Scientist: This site poses two chemical problems at once: pairing with the backbone of a strand that carries acidic side chains, and fitting against the mixed polar and greasy face of a helix beside it. The target is an HMA domain-containing protein from Cyanophyceae, and the binder is a nanobody, numbered sequentially rather than by an antibody scheme.

Target: MVTMTLQLKVPKMACSACVNTIAKAVQSIDPAANVEADPKTKLVKIQTVKPESAIREAIADAGYPAA

Starting nanobody: QVQLVESGGGPVEAGGSLRLSCAASGRTSGIYAMAWFRQAPGKEREFLSVLRWKEGSTSIADSVKGRFTMSRDPAKITVYLQMNGLKPEDTAVYYCAAAIAWIKGLLPDEEAYADWGQGTQVTVSS

Modelled complex:
């Protein structure tokens, strides 16, 4: 399996609680995914074996759609 | 969900040493960092140290630098806080916390940590 790095902009991510919600959503479909976030720039880097579309859908379902 | 259980607290004389342990269980594969905080009576919770799990690197708060050291046992998903030269002002409940994401600029901040232990009491007498 090839781990891919996604960089997504999440405009509603304002604080650490938002980051934790996003990370939980990602890890619900890929438990080993690594999530790094910067609430100031709204950027989230995700290392995952899952397709980008699945990651985007999980984050959007949690209330944090990516741009 | 990560469950965290602290242990190793108790009474100790000034100048003494204690080693606290925090064992993580549950969905531990997503843990990015583990940290120690403490809260003395009537005070805000204070950041002490953090260990980034992948690198094993640690950062220690200036207030306890030189006296406290954080380490880990990766086989057990356990972190330790070695506390030397203990003083009465170190009396507090000590908390273990886990982060499931790296959040730029927020590791000293309590809000960066998704899961917390129940705490272990350390009481330093003169």
């Amino acid at each position: 399996m090839v781990t891919m790095t996604l960089q997504l902009k999440v405009p509603k991510m304002a604080c650490s609680a938002c980051v934790n919600t996003i990370a939980k959503a990602v890890q619900s479909i890929d438990p080993a995914a690594n999530v790094e976030a910067d609430p100031k720039t709204k950027l989230v880097k995700i290392q995952t074996v899952k397709p980008e579309s699945a990651i985007r859908e999980a984050i959007a379902d949690a209330g944090y759609p990516a741009a | 969900q990560v469950q965290l259980v602290e242990s190793g607290g108790g009474p100790v004389e000034a100048g003494g040493s204690l080693r606290l342990s925090c064992a993580a269980s549950g969905r531990t594969s997503g843990i990015y960092a583990m940290a120690w905080f403490r809260q003395a009576p009537g005070k805000e919770r204070e950041f002490l140290s953090v260990l980034r799990w992948k690198e094993g690197s640690t950062s220690i708060a200036d207030s306890v630098k030189g006296r406290f050291t954080m380490s880990r046992d990766p086989a057990k998903i356990t972190v330790y806080l070695q506390m030397n030269g203990l003083k009465p002002e170190d009396t507090a409940v000590y908390y273990c916390a886990a982060a499931i994401a790296w959040i730029k600029g927020l590791l000293p901040d309590e809000e960066a940590y998704a899961d917390w232990g129940q705490g272990t009491q350390v009481t330093v007498s003169s």

Colleague: All the structures and binding effects here are computed, and none is measured. Initially, the binder's CDR3 loop does most of the work. Its W102 and K104 make backbone hydrogen bonds with the target strand at V35 and A37, while its I100, I103, E111 and A114 meet the helix.

Scientist: The binder's L107, in CDR3, has no steady contact with the target. I'm worried L107→A might wreck binding. Should I be?

Colleague: Yes, binding is predicted to worsen. Alanine makes no steady contact either, so the contacts don't explain the loss. We keep the starting sequence as the working design.

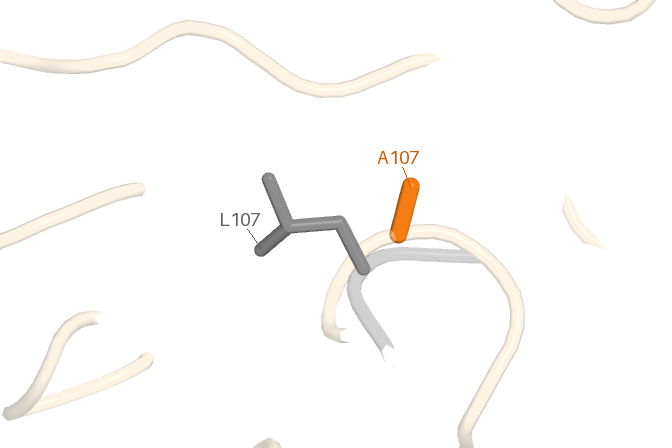
L107→A, with no target residue near enough to draw; close-ups show old side chains in gray, new ones in orange and target residues in blue. These views use one predicted model apiece and draw its polar contacts as dashes; the text goes by what most predictions agree on, which may be fewer bonds.

Scientist: Besides pairing with the strand, W102 rests on the target's E36 and K104 on its D38. E111's backbone bonds to the target's S16 and N20. What would you expect W102→A, K104→H and E111→S to do together?

Colleague: Probably weaken binding. The variant has no reliable modelled pose, and the loss can't be assigned to any one replacement.

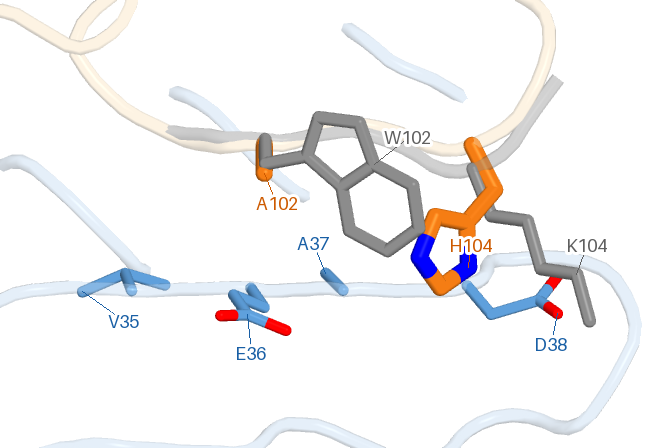
W102→A and K104→H beside the target's V35, E36, A37 and D38.

Scientist: Y32, in the binder's CDR1, grazes the target's E36. Would it bind better or worse after Y32→K?

Colleague: Worse, according to the prediction, with no dependable pose. A positive charge near glutamate sounds attractive, but the aromatic ring may be supporting the binder's own loops.

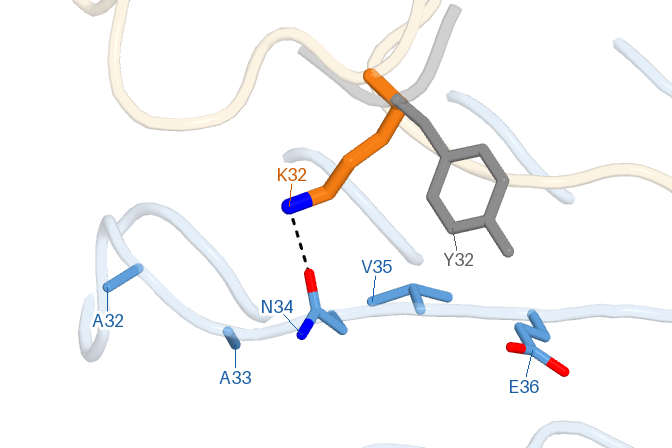
Y32→K beside the target's A32 through E36.

Scientist: I103 in CDR3 nestles against the target's S16, V19 and P39. Does I103→L, with Y32→I near the target's E36 and K104→W over its D38, give the target a stronger partner?

Colleague: No, a much weaker one is predicted, and its placement is uncertain. Leucine branches differently and tryptophan trades charge for bulk, so either might fit poorly, but their effects can't be separated from the lost tyrosine.

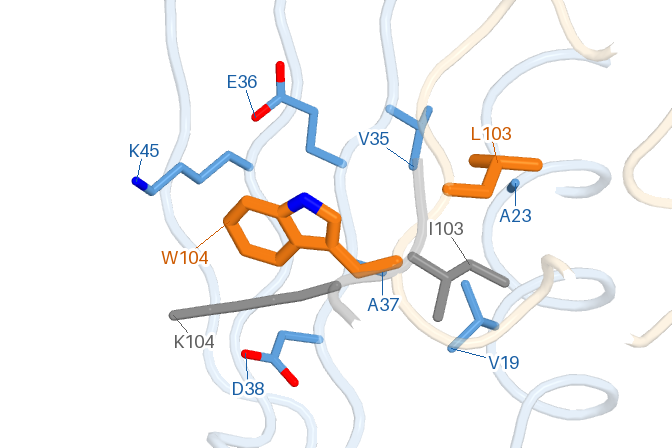
I103→L and K104→W, with target residues including V19, A23, E36 and D38.

Scientist: A112 in CDR3 just brushes the target's N20. How would A112→R, with W102→A and K104→H along the strand, change the interaction?

Colleague: It would strengthen it greatly, by prediction, and this becomes the working design. A102 keeps the backbone bonds and the contact with E36. H104 keeps lysine's contacts and adds a hydrogen bond to E36, which may help. R112 has no steady target contact. The earlier variant with A102 and H104 carried E111→S instead of A112→R, so losing glutamate, gaining arginine or both may account for the difference.

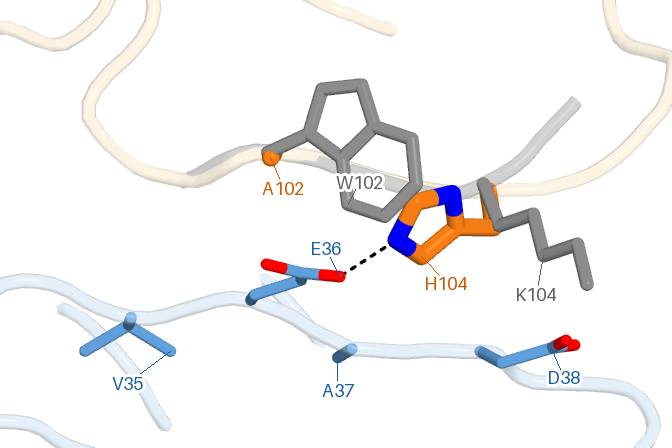
K104→H and W102→A beside the target's V35, E36, A37 and D38.

Scientist: R27 in CDR1 leans on the target's S28, A101 in CDR3 sits on its V35, and E111 now only skims its S16 and N20. Pick the word for binding with R27→H, A101→V and E111→Q: stronger or weaker?

Colleague: Weaker, by a large predicted margin, with no trustworthy pose. Valine might crowd the space between strand and helix, though it isn't tried alone.

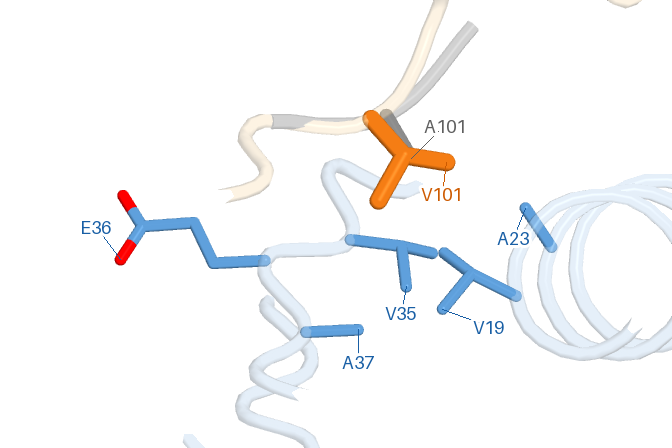
A101→V near the target's V19, A23 and V35 through A37.

Scientist: A99 in CDR3 has no steady target contact, while A102 and H104 pair with the strand. Should I worry about A99→E, A102→F and H104→K?

Colleague: Yes, predicted binding drops. The backbone pairing survives, and the binder's D115 gains a salt bridge with the target's K24, but E99 makes no steady contact and lysine lacks histidine's bond to E36. That missing bond could contribute, as could the ring at 102.

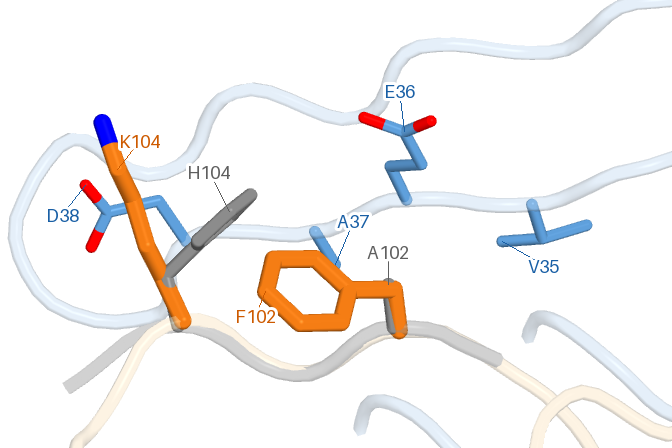
H104→K and A102→F beside the target's V35, E36, A37 and D38.

Scientist: What do you expect from R27→S, A101→V and A102→F, where the old residues touch the target's S28, V35 and E36, respectively?

Colleague: Probably much weaker binding, and the model can't place it confidently. Both variants with V101 fare badly, which is consistent with crowding, but both also lose R27.

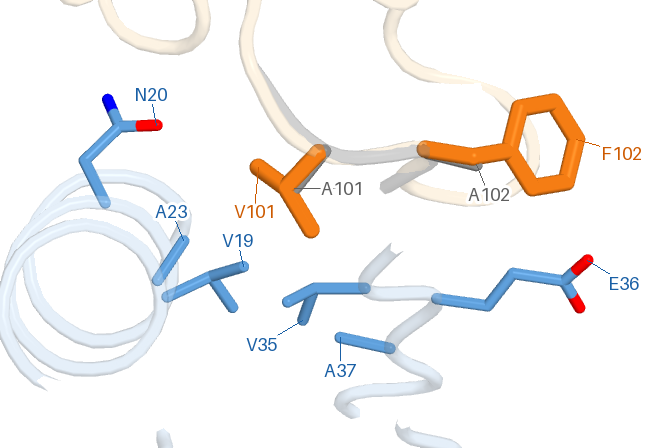
A101→V and A102→F near the target's V19, N20, A23 and V35 through A37.

Scientist: I103 lies against the target's S16, V19 and P39, L107 now grazes its S16, and A114 rests on its N20. Better or worse after I103→W, L107→G and A114→G?

Colleague: Far worse, the prediction says, with no settled pose. Tryptophan may be too big for isoleucine's niche, and two glycines may loosen CDR3.

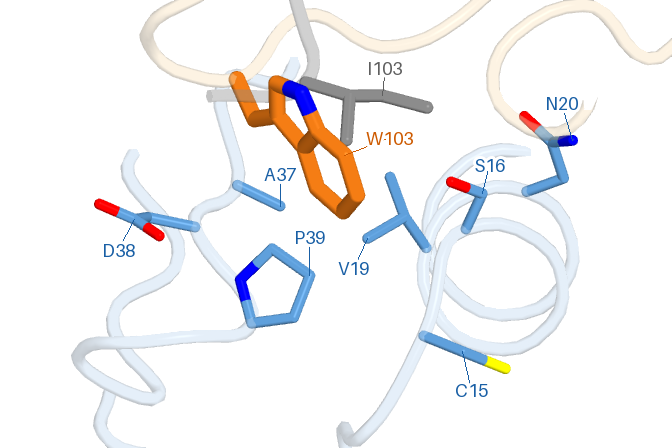
I103→W among target residues including S16, V19 and P39.

Scientist: S29 in CDR1 touches the target's A32, H104 bonds to its E36 and A37, and E111 skims its helix. Do S29→N, H104→S and E111→D make a stronger partner?

Colleague: No, a far weaker one in the model, without a reliable pose. Serine may be too short to reach E36, but the other replacements could matter too.

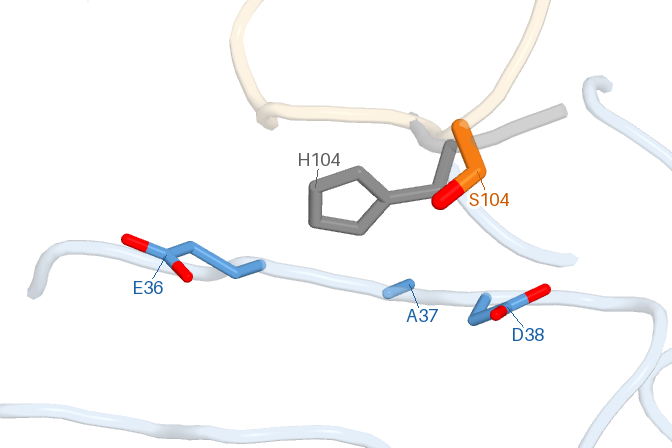
H104→S beside the target's E36, A37 and D38.

Scientist: How would H104→N alone change the interaction, given that histidine bonds to the target's E36 and lies against its D38?

Colleague: It would weaken it sharply, as computed, leaving the pose uncertain. Asparagine can donate hydrogen bonds too, so polarity alone seems insufficient. Histidine's ring may offer the reach and shape that these two acidic residues suit.

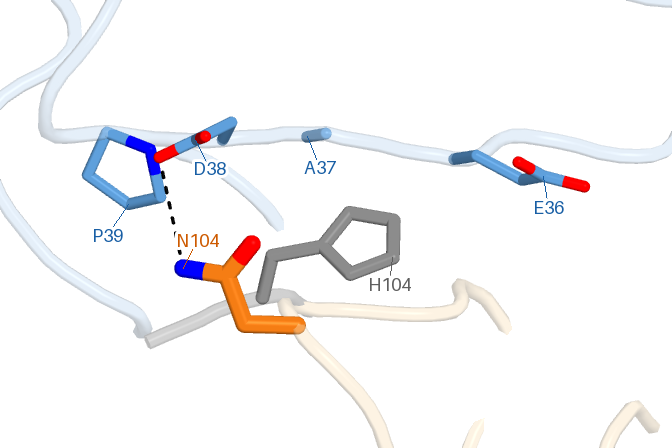
H104→N beside the target's E36, A37, D38 and P39.

Scientist: The binder's R27 rests on the target's S28. Is binding with R27→Y stronger or weaker?

Colleague: Weaker, in the prediction. Tyrosine makes no steady contact, so arginine's long, flexible chain may be better able to reach the end of the helix.

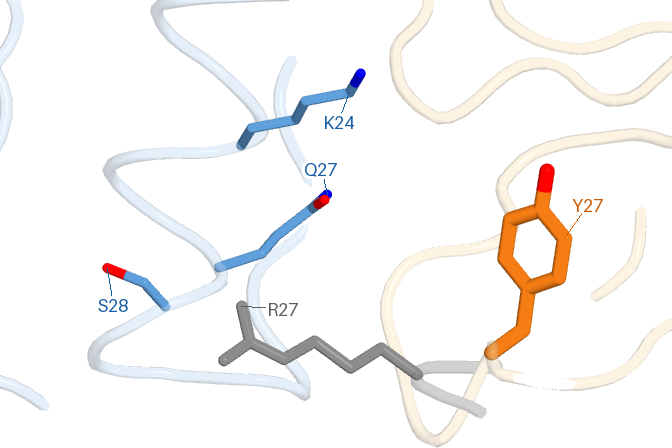
R27→Y near the target's K24, Q27 and S28.

Scientist: In this working design, L107 lightly touches the target's S16. Should I be worried about L107→A here?

Colleague: No, it should enhance predicted binding, and we carry it forward. A107 has no steady contact, but the binder's L106 now settles against the target's C15 and P39, and its D109 hydrogen-bonds to S16. Removing bulk may let the loop move closer. The same replacement was unfavorable in the starting design, so its effect apparently depends on the rest of CDR3.

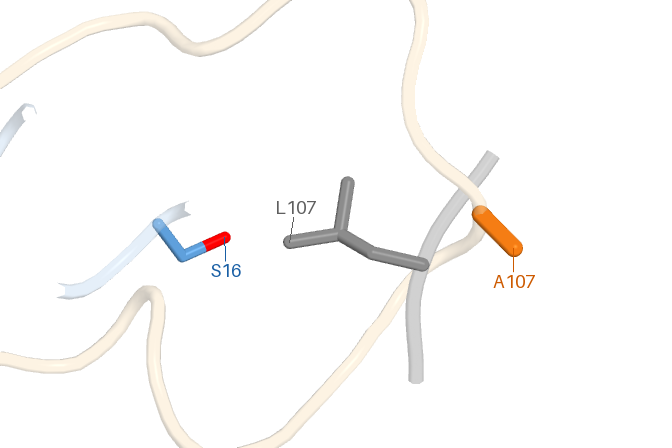
L107→A near the target's S16.

Scientist: A102 pairs with the target's V35 and A37 and touches its E36. What would you expect from A102→W?

Colleague: Probably a large loss of binding. Tryptophan keeps those contacts, but the bond from the binder's D109 to the target's S16 disappears. Backbone pairing needs no large side chain, and the extra bulk may shift the loop. That would also fit the poor showing of both F102 variants.

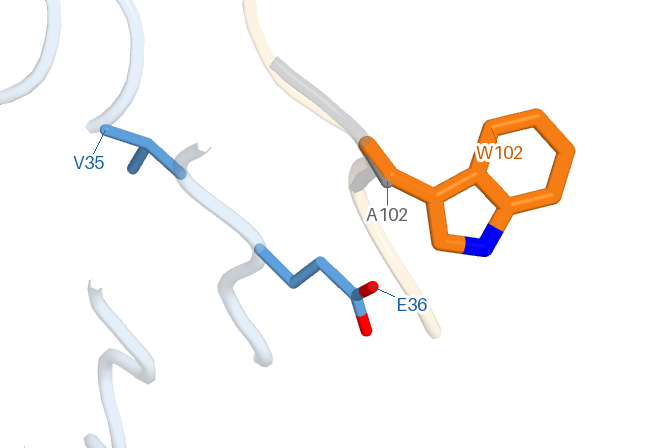
A102→W beside the target's V35 and E36.

Scientist: G56 in CDR2 and A99 have no steady target contacts, and A114 sits on the target's N20. Would it bind better or worse after G56→D, A99→M and A114→V?

Colleague: Better, by prediction, making this the working design. V114 touches both N20 and K24, and the backbone of the binder's G30 gains a hydrogen bond to the target's Q27. Valine plausibly covers more of the helix. D56 and M99 make no steady contacts, but they could help indirectly.

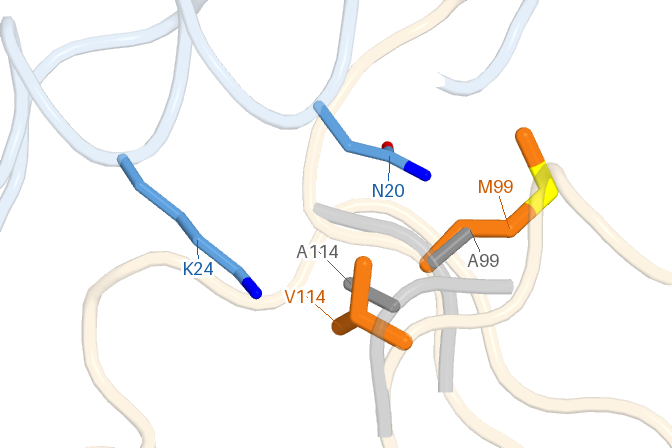
A114→V and A99→M, with the target's N20 and K24.

Scientist: A101 touches the target's V35, L106 its C15 and P39, and V114 its N20 and K24. Do A101→G, L106→Y and V114→H give it a stronger partner?

Colleague: No, a much weaker one is expected, with no convincing pose. Three compact nonpolar contacts change at once: glycine removes a methyl group, and the two rings may not fit.

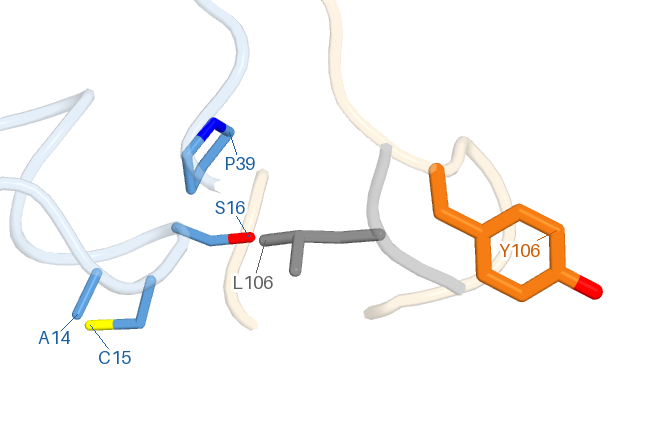
L106→Y, laid onto the earlier design's pose, near the target's A14, C15, S16 and P39.

Scientist: S29 now bonds to the backbone of the target's P31 and touches its A32. How would S29→R change the interaction, along with L106→S and V114→T at those same nonpolar contacts?

Colleague: It would weaken it, the model suggests. R29 still touches A32 but loses the hydrogen bond, and S106 no longer holds C15 and P39. T114, shaped much like valine, keeps both helix contacts, so the first two replacements are the likelier causes.

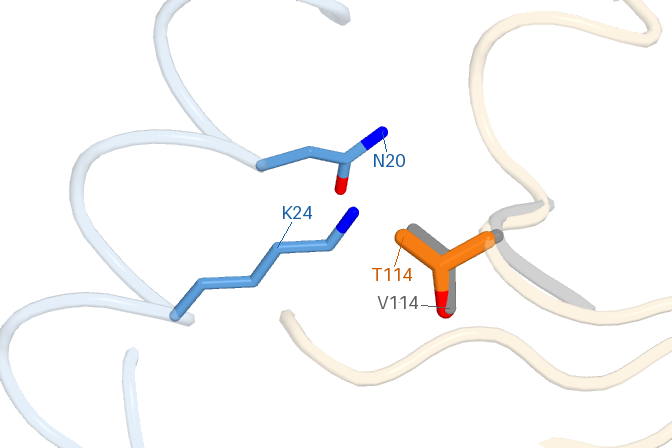
V114→T beside the target's N20 and K24.

Scientist: Which design comes out best overall?

Colleague: The one carrying G56→D, A99→M, W102→A, K104→H, L107→A, A112→R and A114→V. It has a confidently modelled interface and is predicted to bind far better than the start.

Final nanobody: QVQLVESGGGPVEAGGSLRLSCAASGRTSGIYAMAWFRQAPGKEREFLSVLRWKEDSTSIADSVKGRFTMSRDPAKITVYLQMNGLKPEDTAVYYCAAMIAAIHGLAPDEERYVDWGQGTQVTVSS

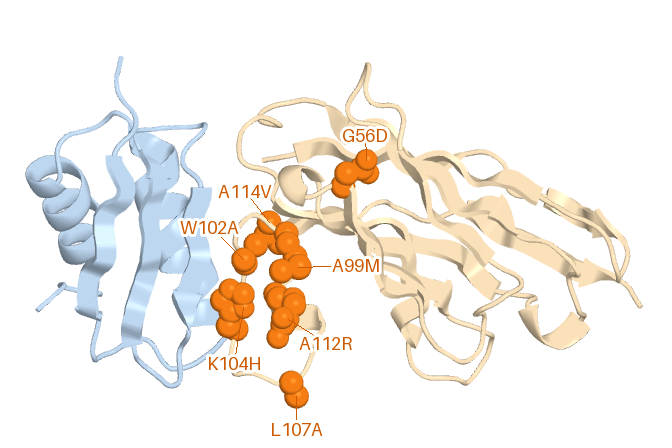
The final complex, with the target in pale blue, the binder in pale orange and side chains that differ from the start as orange spheres.

Scientist: So what does this target want from a binder?

Colleague: The predictions favor a CDR3 that pairs its backbone with the target's V35 and A37, with a small alanine at binder position 102 and a histidine at 104 to reach the target's E36. Around that, they favor compact nonpolar side chains: the binder's I100 and V114 on the helix, A101 on V35, I103 against V19 and P39, and L106 against C15 and P39. The binder's D109 and E111 add hydrogen bonds to the helix, while S29 and G30 bond to the target's P31. Several of these preferences rest only on combined replacements or modelled contacts.

The single replacements argue most directly against tryptophan at binder position 102, asparagine at 104, tyrosine at 27 and lysine at 32. Alanine at 107 is favored only in the remodelled loop, so even a residue with little target contact has to be judged alongside its neighbors.